Substitutions in a minibinder against UPF0102 protein TR69_WS6001001271

The target was UPF0102 protein TR69_WS6001001271 from Candidatus Dojkabacteria.

Target sequence: MGVTSRTKGNRAEHAAAGYLRSRGFEIVGRNYTIRGGEIDIIARDGEQVVFFEVKSSSGAMSAVEMVSERKRAVLIRTCRYWLQKHNASDADWRIDFVGVEMQKGRIERLVHLENAIF

Starting minibinder: MDEDIEVIHIKISPKQAKRFIEEISKAIKKLLSSGNAEEAEEDEEEVVDSVLSKYLGKRDDFDDEQKEVLKLFLINIFKRELRKVLEEKEEEE

Modelled complex:
Amino acid sequence: MGVTSRTKGNRAEHAAAGYLRSRGFEIVGRNYTIRGGEIDIIARDGEQVVFFEVKSSSGAMSAVEMVSERKRAVLIRTCRYWLQKHNASDADWRIDFVGVEMQKGRIERLVHLENAIF
Amino acid sequence: MDEDIEVIHIKISPKQAKRFIEEISKAIKKLLSSGNAEEAEEDEEEVVDSVLSKYLGKRDDFDDEQKEVLKLFLINIFKRELRKVLEEKEEEE
């Protein structure tokens, strides 16, 4: 069972959610999944809807990674679909990246990069 | 309760993020017009440092850790753009 990899992802997302709440974000959704797309965390920052891609890494490597152009387009389409389904098509919105660096089960560093995907 | 977790927060406008991609893509295309993929990969750090230096200029609102994260972000943009350009050349065969 891929417990280590999935367990790491669950802890990273939990840490990201905690960070976001501490910064005043109102989390309105997590692990939103449709056919062909997924969004890790959905939150409000005042009137703005902010979608978060969350990644974890171990060791010295920062969790900062860019997705392929095809996966970027899928993510953007998934975000627009969420906005439509929640009657928020006219809302200001953006996509941020949150990287969680973990070592030996501990969270060492969290990176928050605004507007990392567009 | 992990109140001592280091948080590095970087705000980049959508316009500036697009500019990073455009400048890196332009540099890659120039490198490939006069060399090959291996030579372009060897110039990654030079291209990224140049783009980063131009953006930072006389700015004093970034600390050393934020600069490190931003450099990693630009490196990832470089890798993605290089792969994209190389795939486009193969499809044009």

All structures and effects on binding described here came from computation, not from experiment.

Round 1 made K11V/I77V. On the binder's strand, K11 lay against target E114, while I77 in helix 3 had no lasting contact with the target. The pair ranked lower than the starting design. V11 still touched E114, but binder I12 lost target L113 and binder N76 lost target E65. Removing a positive charge beside the acidic E114 may have cost something, though the two substitutions were not separated.

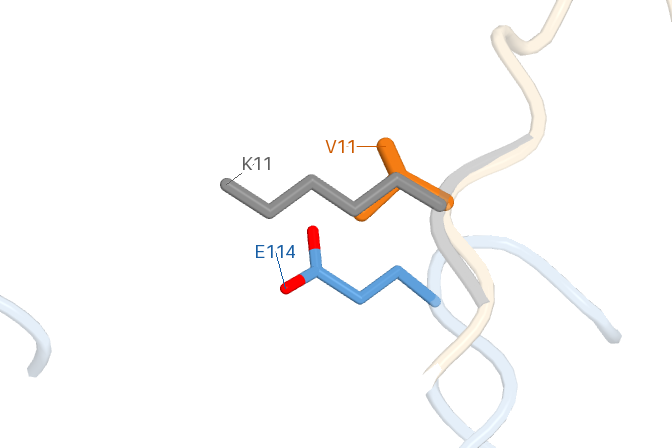
K11V beside target E114, with the old side chain in gray, the new one in orange and target residues in blue. Only one of the repeated predictions is pictured each time, with dashes for its possible hydrogen bonds; only those that persist from model to model count as bonds in the text.

Round 2 tried I5N/I12F, in the loops flanking the binder's strand. I5 had rested on target I107 and R109, and I12 had touched target L113 and hydrogen-bonded through its backbone to N115. Predicted affinity was lower. N5 held no steady contact, and F12 kept only the backbone bond. A short polar side chain probably suited I107 poorly, but the bulkier ring at position 12 could also have contributed.

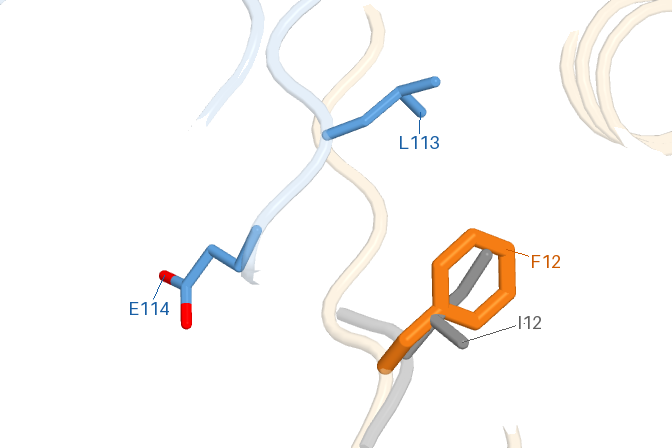
I12F with target L113 and E114.

Round 3 combined I10V/K84Q. Binder I10 paired its backbone with target H112 and E114 and set its side chain against L113, while K84 in helix 3 only grazed target E69. The combination was predicted to be harmless but no help, and was not kept. The contacts were unchanged, suggesting that valine, also a branched hydrophobic residue suited to strands, could do the same job.

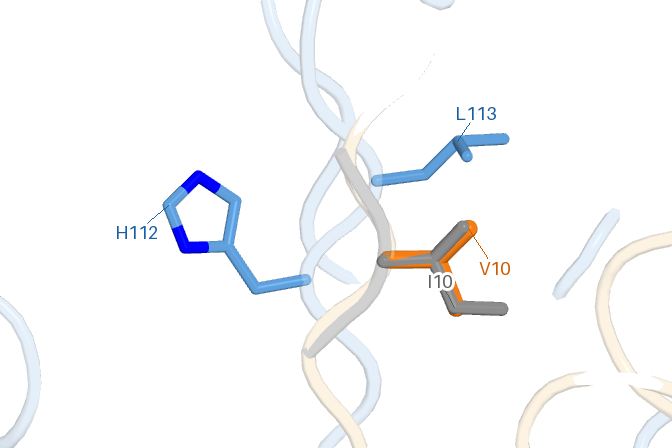
I10V with target H112 and L113.

Round 4 made I10R/E68D, replacing the same isoleucine over target L113 and a helix 3 glutamate that had no stable partner on the target. The variant ranked far lower, and it could not be placed on the target with confidence. A long charged side chain at a hydrophobic spot within the strand pairing was the likelier cause, although E68D was not tested alone.

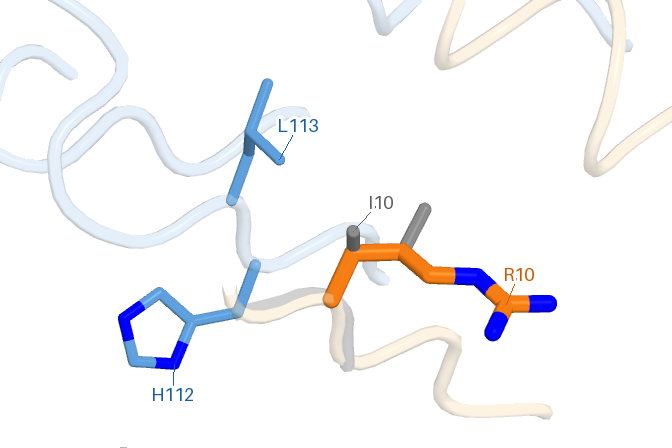
I10R with target H112 and L113.

Round 5 introduced I5E/F73K. Binder I5 had touched target I107 and R109, and F73 in helix 3 had leaned on target L113 and A116. The change was computed to be unfavorable. E5 retained only I107, while K73 touched L113 and F118 and hydrogen-bonded to the A116 backbone. Binder E6 gained a backbone bond to target E108, binder I77 and R80 reached target F118, and binder P14 lost target N115. The added contacts may not have repaid the cost of putting charges against hydrophobic residues.

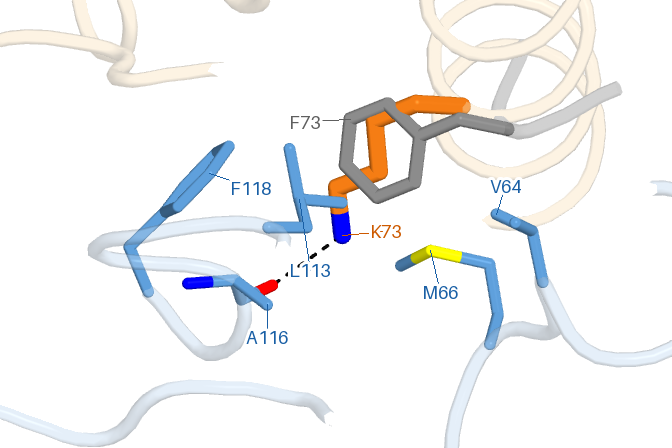
F73K among target V64, M66, L113, A116 and F118.

Round 6 tested I12F/A17Q. Binder I12 had contacted target L113 and N115, and A17 in helix 1 had sat against target F118. This design ranked lower, leaving the starting design as the running best. F12 touched target L113 and A116 and added a backbone bond to E114, while Q17 kept F118 and bonded to the N115 backbone. The richer contacts did not explain the loss, though larger residues may have crowded this target loop.

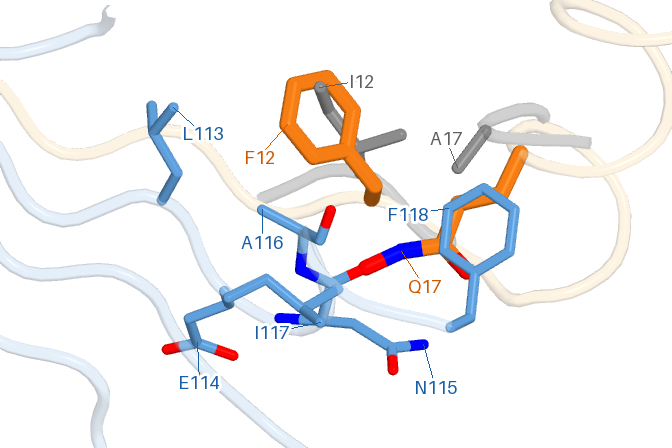
I12F/A17Q along target L113 through F118.

Round 7 made the single substitution F73H, at the helix 3 ring that met target L113 and A116. It was predicted to be helpful and became the running best. H73 kept both contacts, and the only addition elsewhere brought binder E81 near the like charge of target E69, hardly a reason for a gain. A smaller, more polar ring may have fitted better beside the target's loop backbone, while keeping a flat shape and avoiding the full charge of lysine.

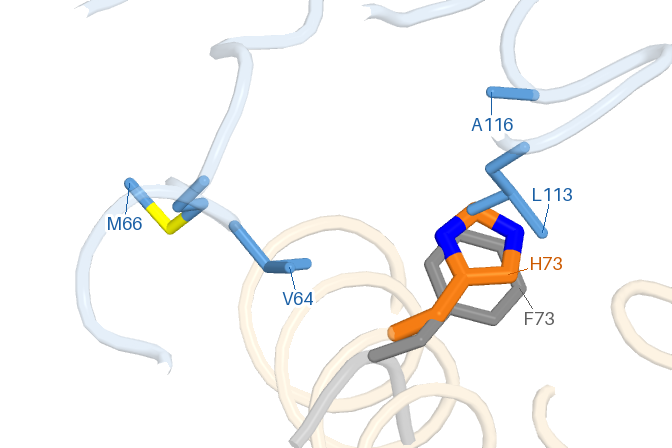
F73H among target V64, M66, L113 and A116.

Round 8 added E6I/R83A to that design. In the binder's strand, E6 had touched target R109 and paired its backbone with L110, and R83 in helix 3 had just brushed target M66. Predicted affinity was about the same, and the pair was dropped. I6 kept its contacts and added a backbone bond to target E108, A83 had no steady contact, and binder V7 lost L110. Position 6 seemed to work largely through its backbone, with little need for a negative charge.

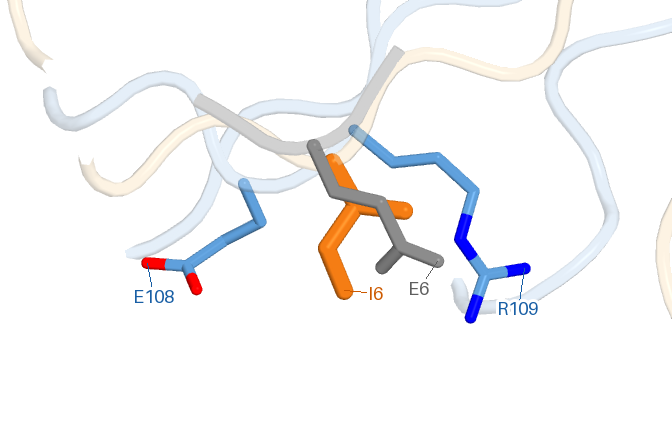
E6I with target E108 and R109.

Round 9 tried H9Q/I12Y. From the binder's strand, H9 had hydrogen-bonded to target R23, H112 and E114 and lain against the latter two, while I12 had met target L113 and N115. The result was computed to be strongly unfavorable. Q9 preserved the hydrogen bonds but no longer packed against E114, and Y12 lay on N115 instead of L113. The histidine ring may have supplied a fit that flexible glutamine could not, but an aromatic residue at position 12 had also featured in earlier losses.

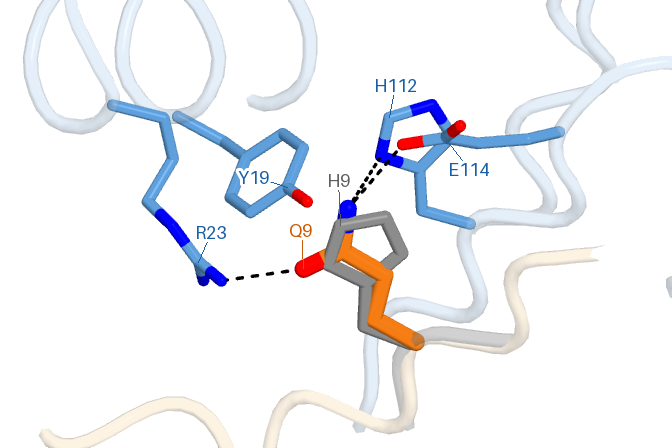
H9Q among target Y19, R23, H112 and E114.

Round 10 made A17R alone, replacing the small helix 1 side chain next to target F118. It ranked lower than the running best. R17 touched target N115 and F118 and bonded to the N115 backbone. Binder K18 lost F118, binder I12 lost target L113, and binder R80 traded target S68 for F118. In this setting, making room for arginine apparently disturbed its neighbors.

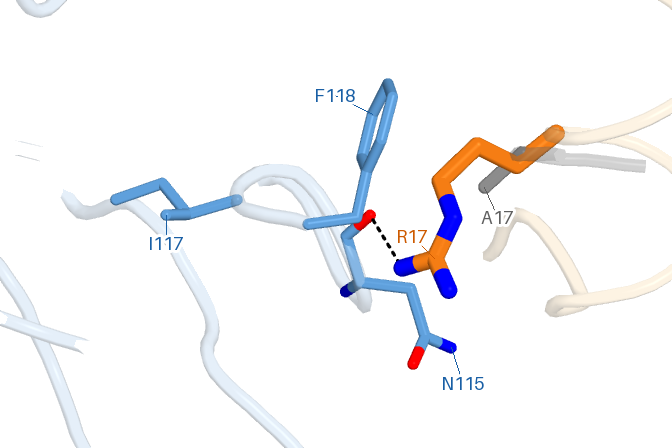
A17R with target N115, I117 and F118.

Round 11 combined I10V/P14K. Binder I10 had covered target L113 within the strand pairing, and P14 in helix 1 had touched target N115. Predicted affinity was higher, and both substitutions joined F73H in the running best. V10 kept the isoleucine's contacts, and K14 gave up N115 for a hydrogen bond to the backbone of target W93. Binder I12 lost L113, so that contact appeared dispensable. Since I10V had been part of a neutral pair in round 3, the lysine's reach was a plausible source of the gain, but no variant isolated it.

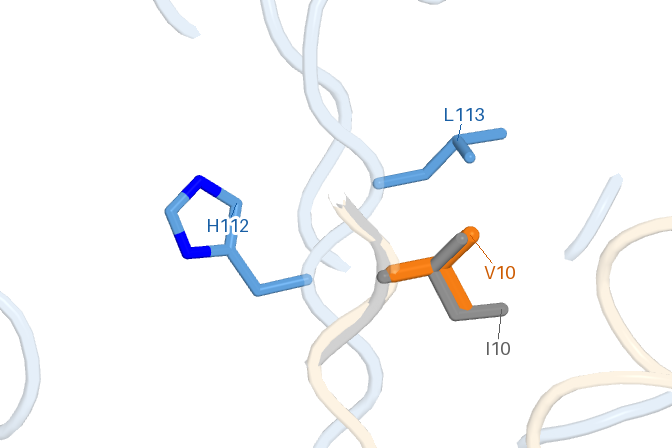
I10V beside target H112 and L113.

Round 12 made I21Q/D61E. I21 in helix 1 had rested against target F118, and D61, in a binder loop, had no regular contact with the target. The ranking hardly moved, and neither was retained. Q21 still touched F118 and E61 remained unengaged, so glutamine's methylene groups may have offered the ring enough surface.

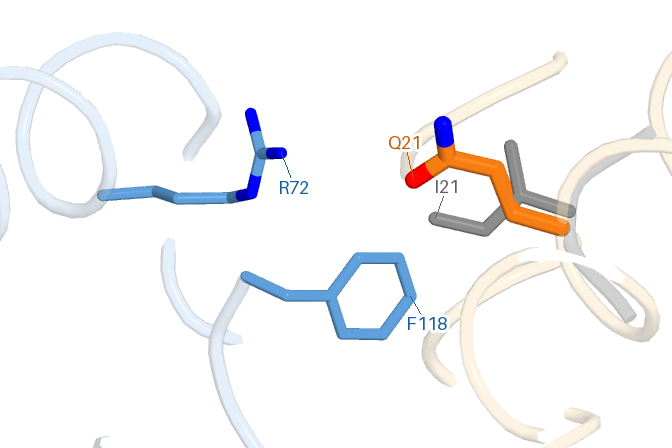
I21Q with target R72 and F118.

Round 13 tested I8V by itself. This binder strand residue had paired its backbone with target L110 and H112 and laid its side chain on V111. The substitution was computed to be neutral and was not carried forward. V8 kept the backbone bonds and touched target R109 in place of V111. Binder E65 lost its salt bridge to R109, and binder E68 and V69 lost target M61. The intact strand pairing probably mattered more than these side-chain contacts.

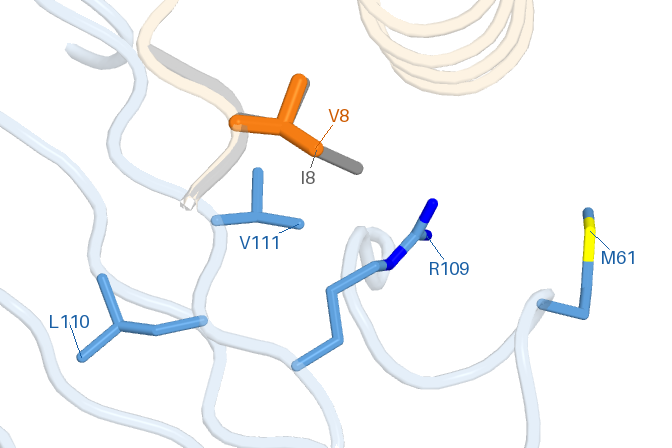
I8V among target M61, R109, L110 and V111.

Round 14 tried I8V/K79L, again shortening the residue over target V111 and also replacing a helix 3 lysine with no persistent target contact. The pair was predicted to be harmful. V8 behaved as before and L79 found no partner, while binder E68 and V69 lost target M61 and binder L72 lost target V64. Comparison with round 13 pointed to K79L, at least alongside V8, perhaps through a shift in how helix 3 sat.

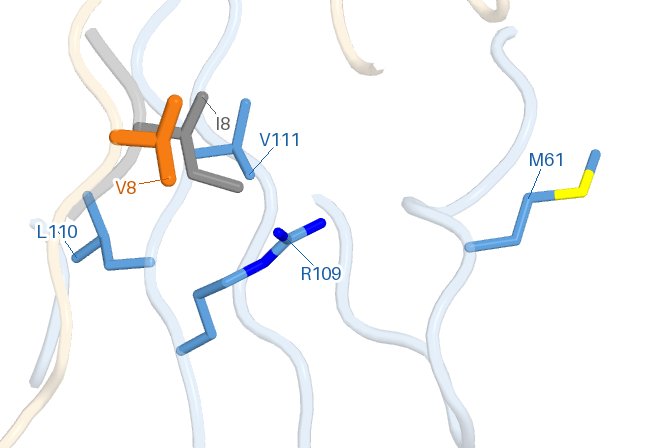
I8V with target M61, R109, L110 and V111.

Round 15 paired I8V/A17R, changing the binder residues that had met target V111 and F118, respectively. It ranked about level with the running best, which stayed in place. V8 again touched target R109, and R17 kept F118 and bonded to the target's N115 backbone. Binder R80 gained contact with F118 and a bond to its backbone, and binder R83 formed a salt bridge with target E69. These gains may have offset the cost seen in round 10, so the effect of R17 seemed to depend on its surroundings.

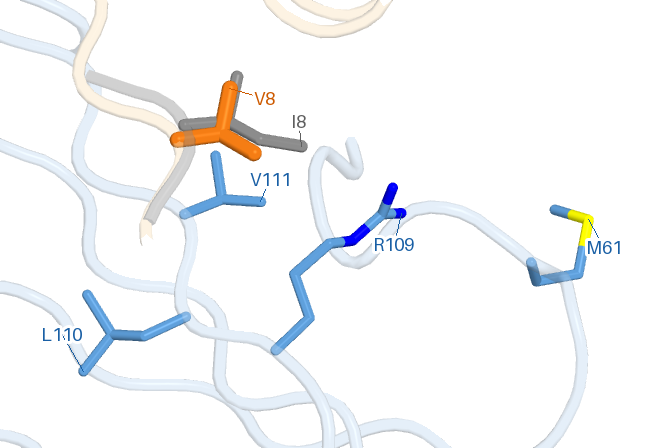
I8V near target M61, R109, L110 and V111.

Round 16 made I12M/N76P. Binder I12 had bonded through its backbone to target N115, and N76 in helix 3 had bonded to the backbone of target V64 and touched M66. Predicted affinity was lower. M12 kept its bond, but P76 retained only M66. Binder H73 gained a bond to the target's A116 backbone and binder I77 reached M66, while binder E65, V69 and L72 lost target R109, M61 and V64, respectively. Proline cannot donate a hydrogen bond and tends to distort helices, making it the likelier cause, though M12 could have shared the blame.

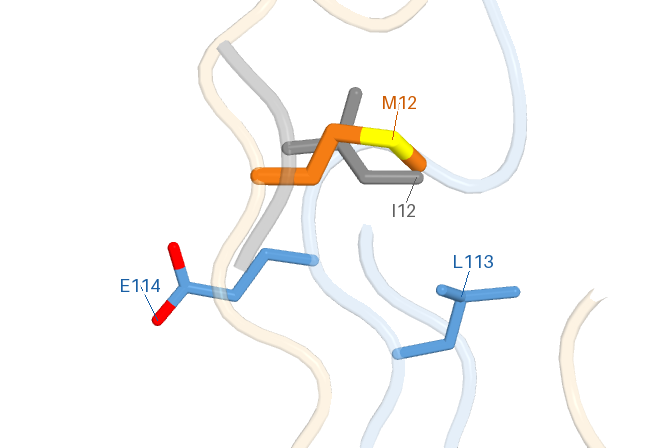
I12M with target L113 and E114.

The best design overall came from round 11 and carried I10V/P14K/F73H. It ranked far higher than the starting design, and its interface was predicted with confidence.

Final minibinder: MDEDIEVIHVKISKKQAKRFIEEISKAIKKLLSSGNAEEAEEDEEEVVDSVLSKYLGKRDDFDDEQKEVLKLHLINIFKRELRKVLEEKEEEE

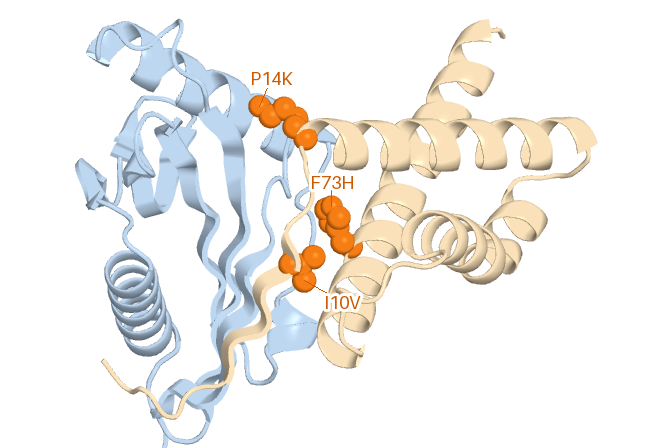
The whole final complex, with the target in pale blue, the binder in pale orange and side chains that differ from the start as orange spheres.

The predictions favored a binder strand whose backbone at positions 6, 8 and 10 paired with target L110, H112 and E114. Isoleucine or valine suited positions 8 and 10, binder V7 covered target Y19 and L110, and binder H9 bonded to target R23, H112 and E114. In helix 1, the favored design had a lysine at 14 reaching the target's W93 backbone, with binder A17, K18 and I21 around target F118, and glutamine was tolerated at 21. In helix 3, histidine was preferred to phenylalanine at 73, against target L113 and A116, the only gain traced to a single substitution. Binder V69 and L72 gave hydrophobic cover to target M61, and asparagine at 76 bonded to the target's V64 backbone.

The predictions went most strongly against I10R/E68D and H9Q/I12Y. They also disfavored designs with polar residues at binder position 5, valine at 11, aromatic residues or methionine at 12, lysine at 73, proline at 76 or leucine at 79, although all of these were seen only in pairs. Larger residues at 17 never brought a predicted gain, and extra contacts alone were a poor guide to higher predicted affinity.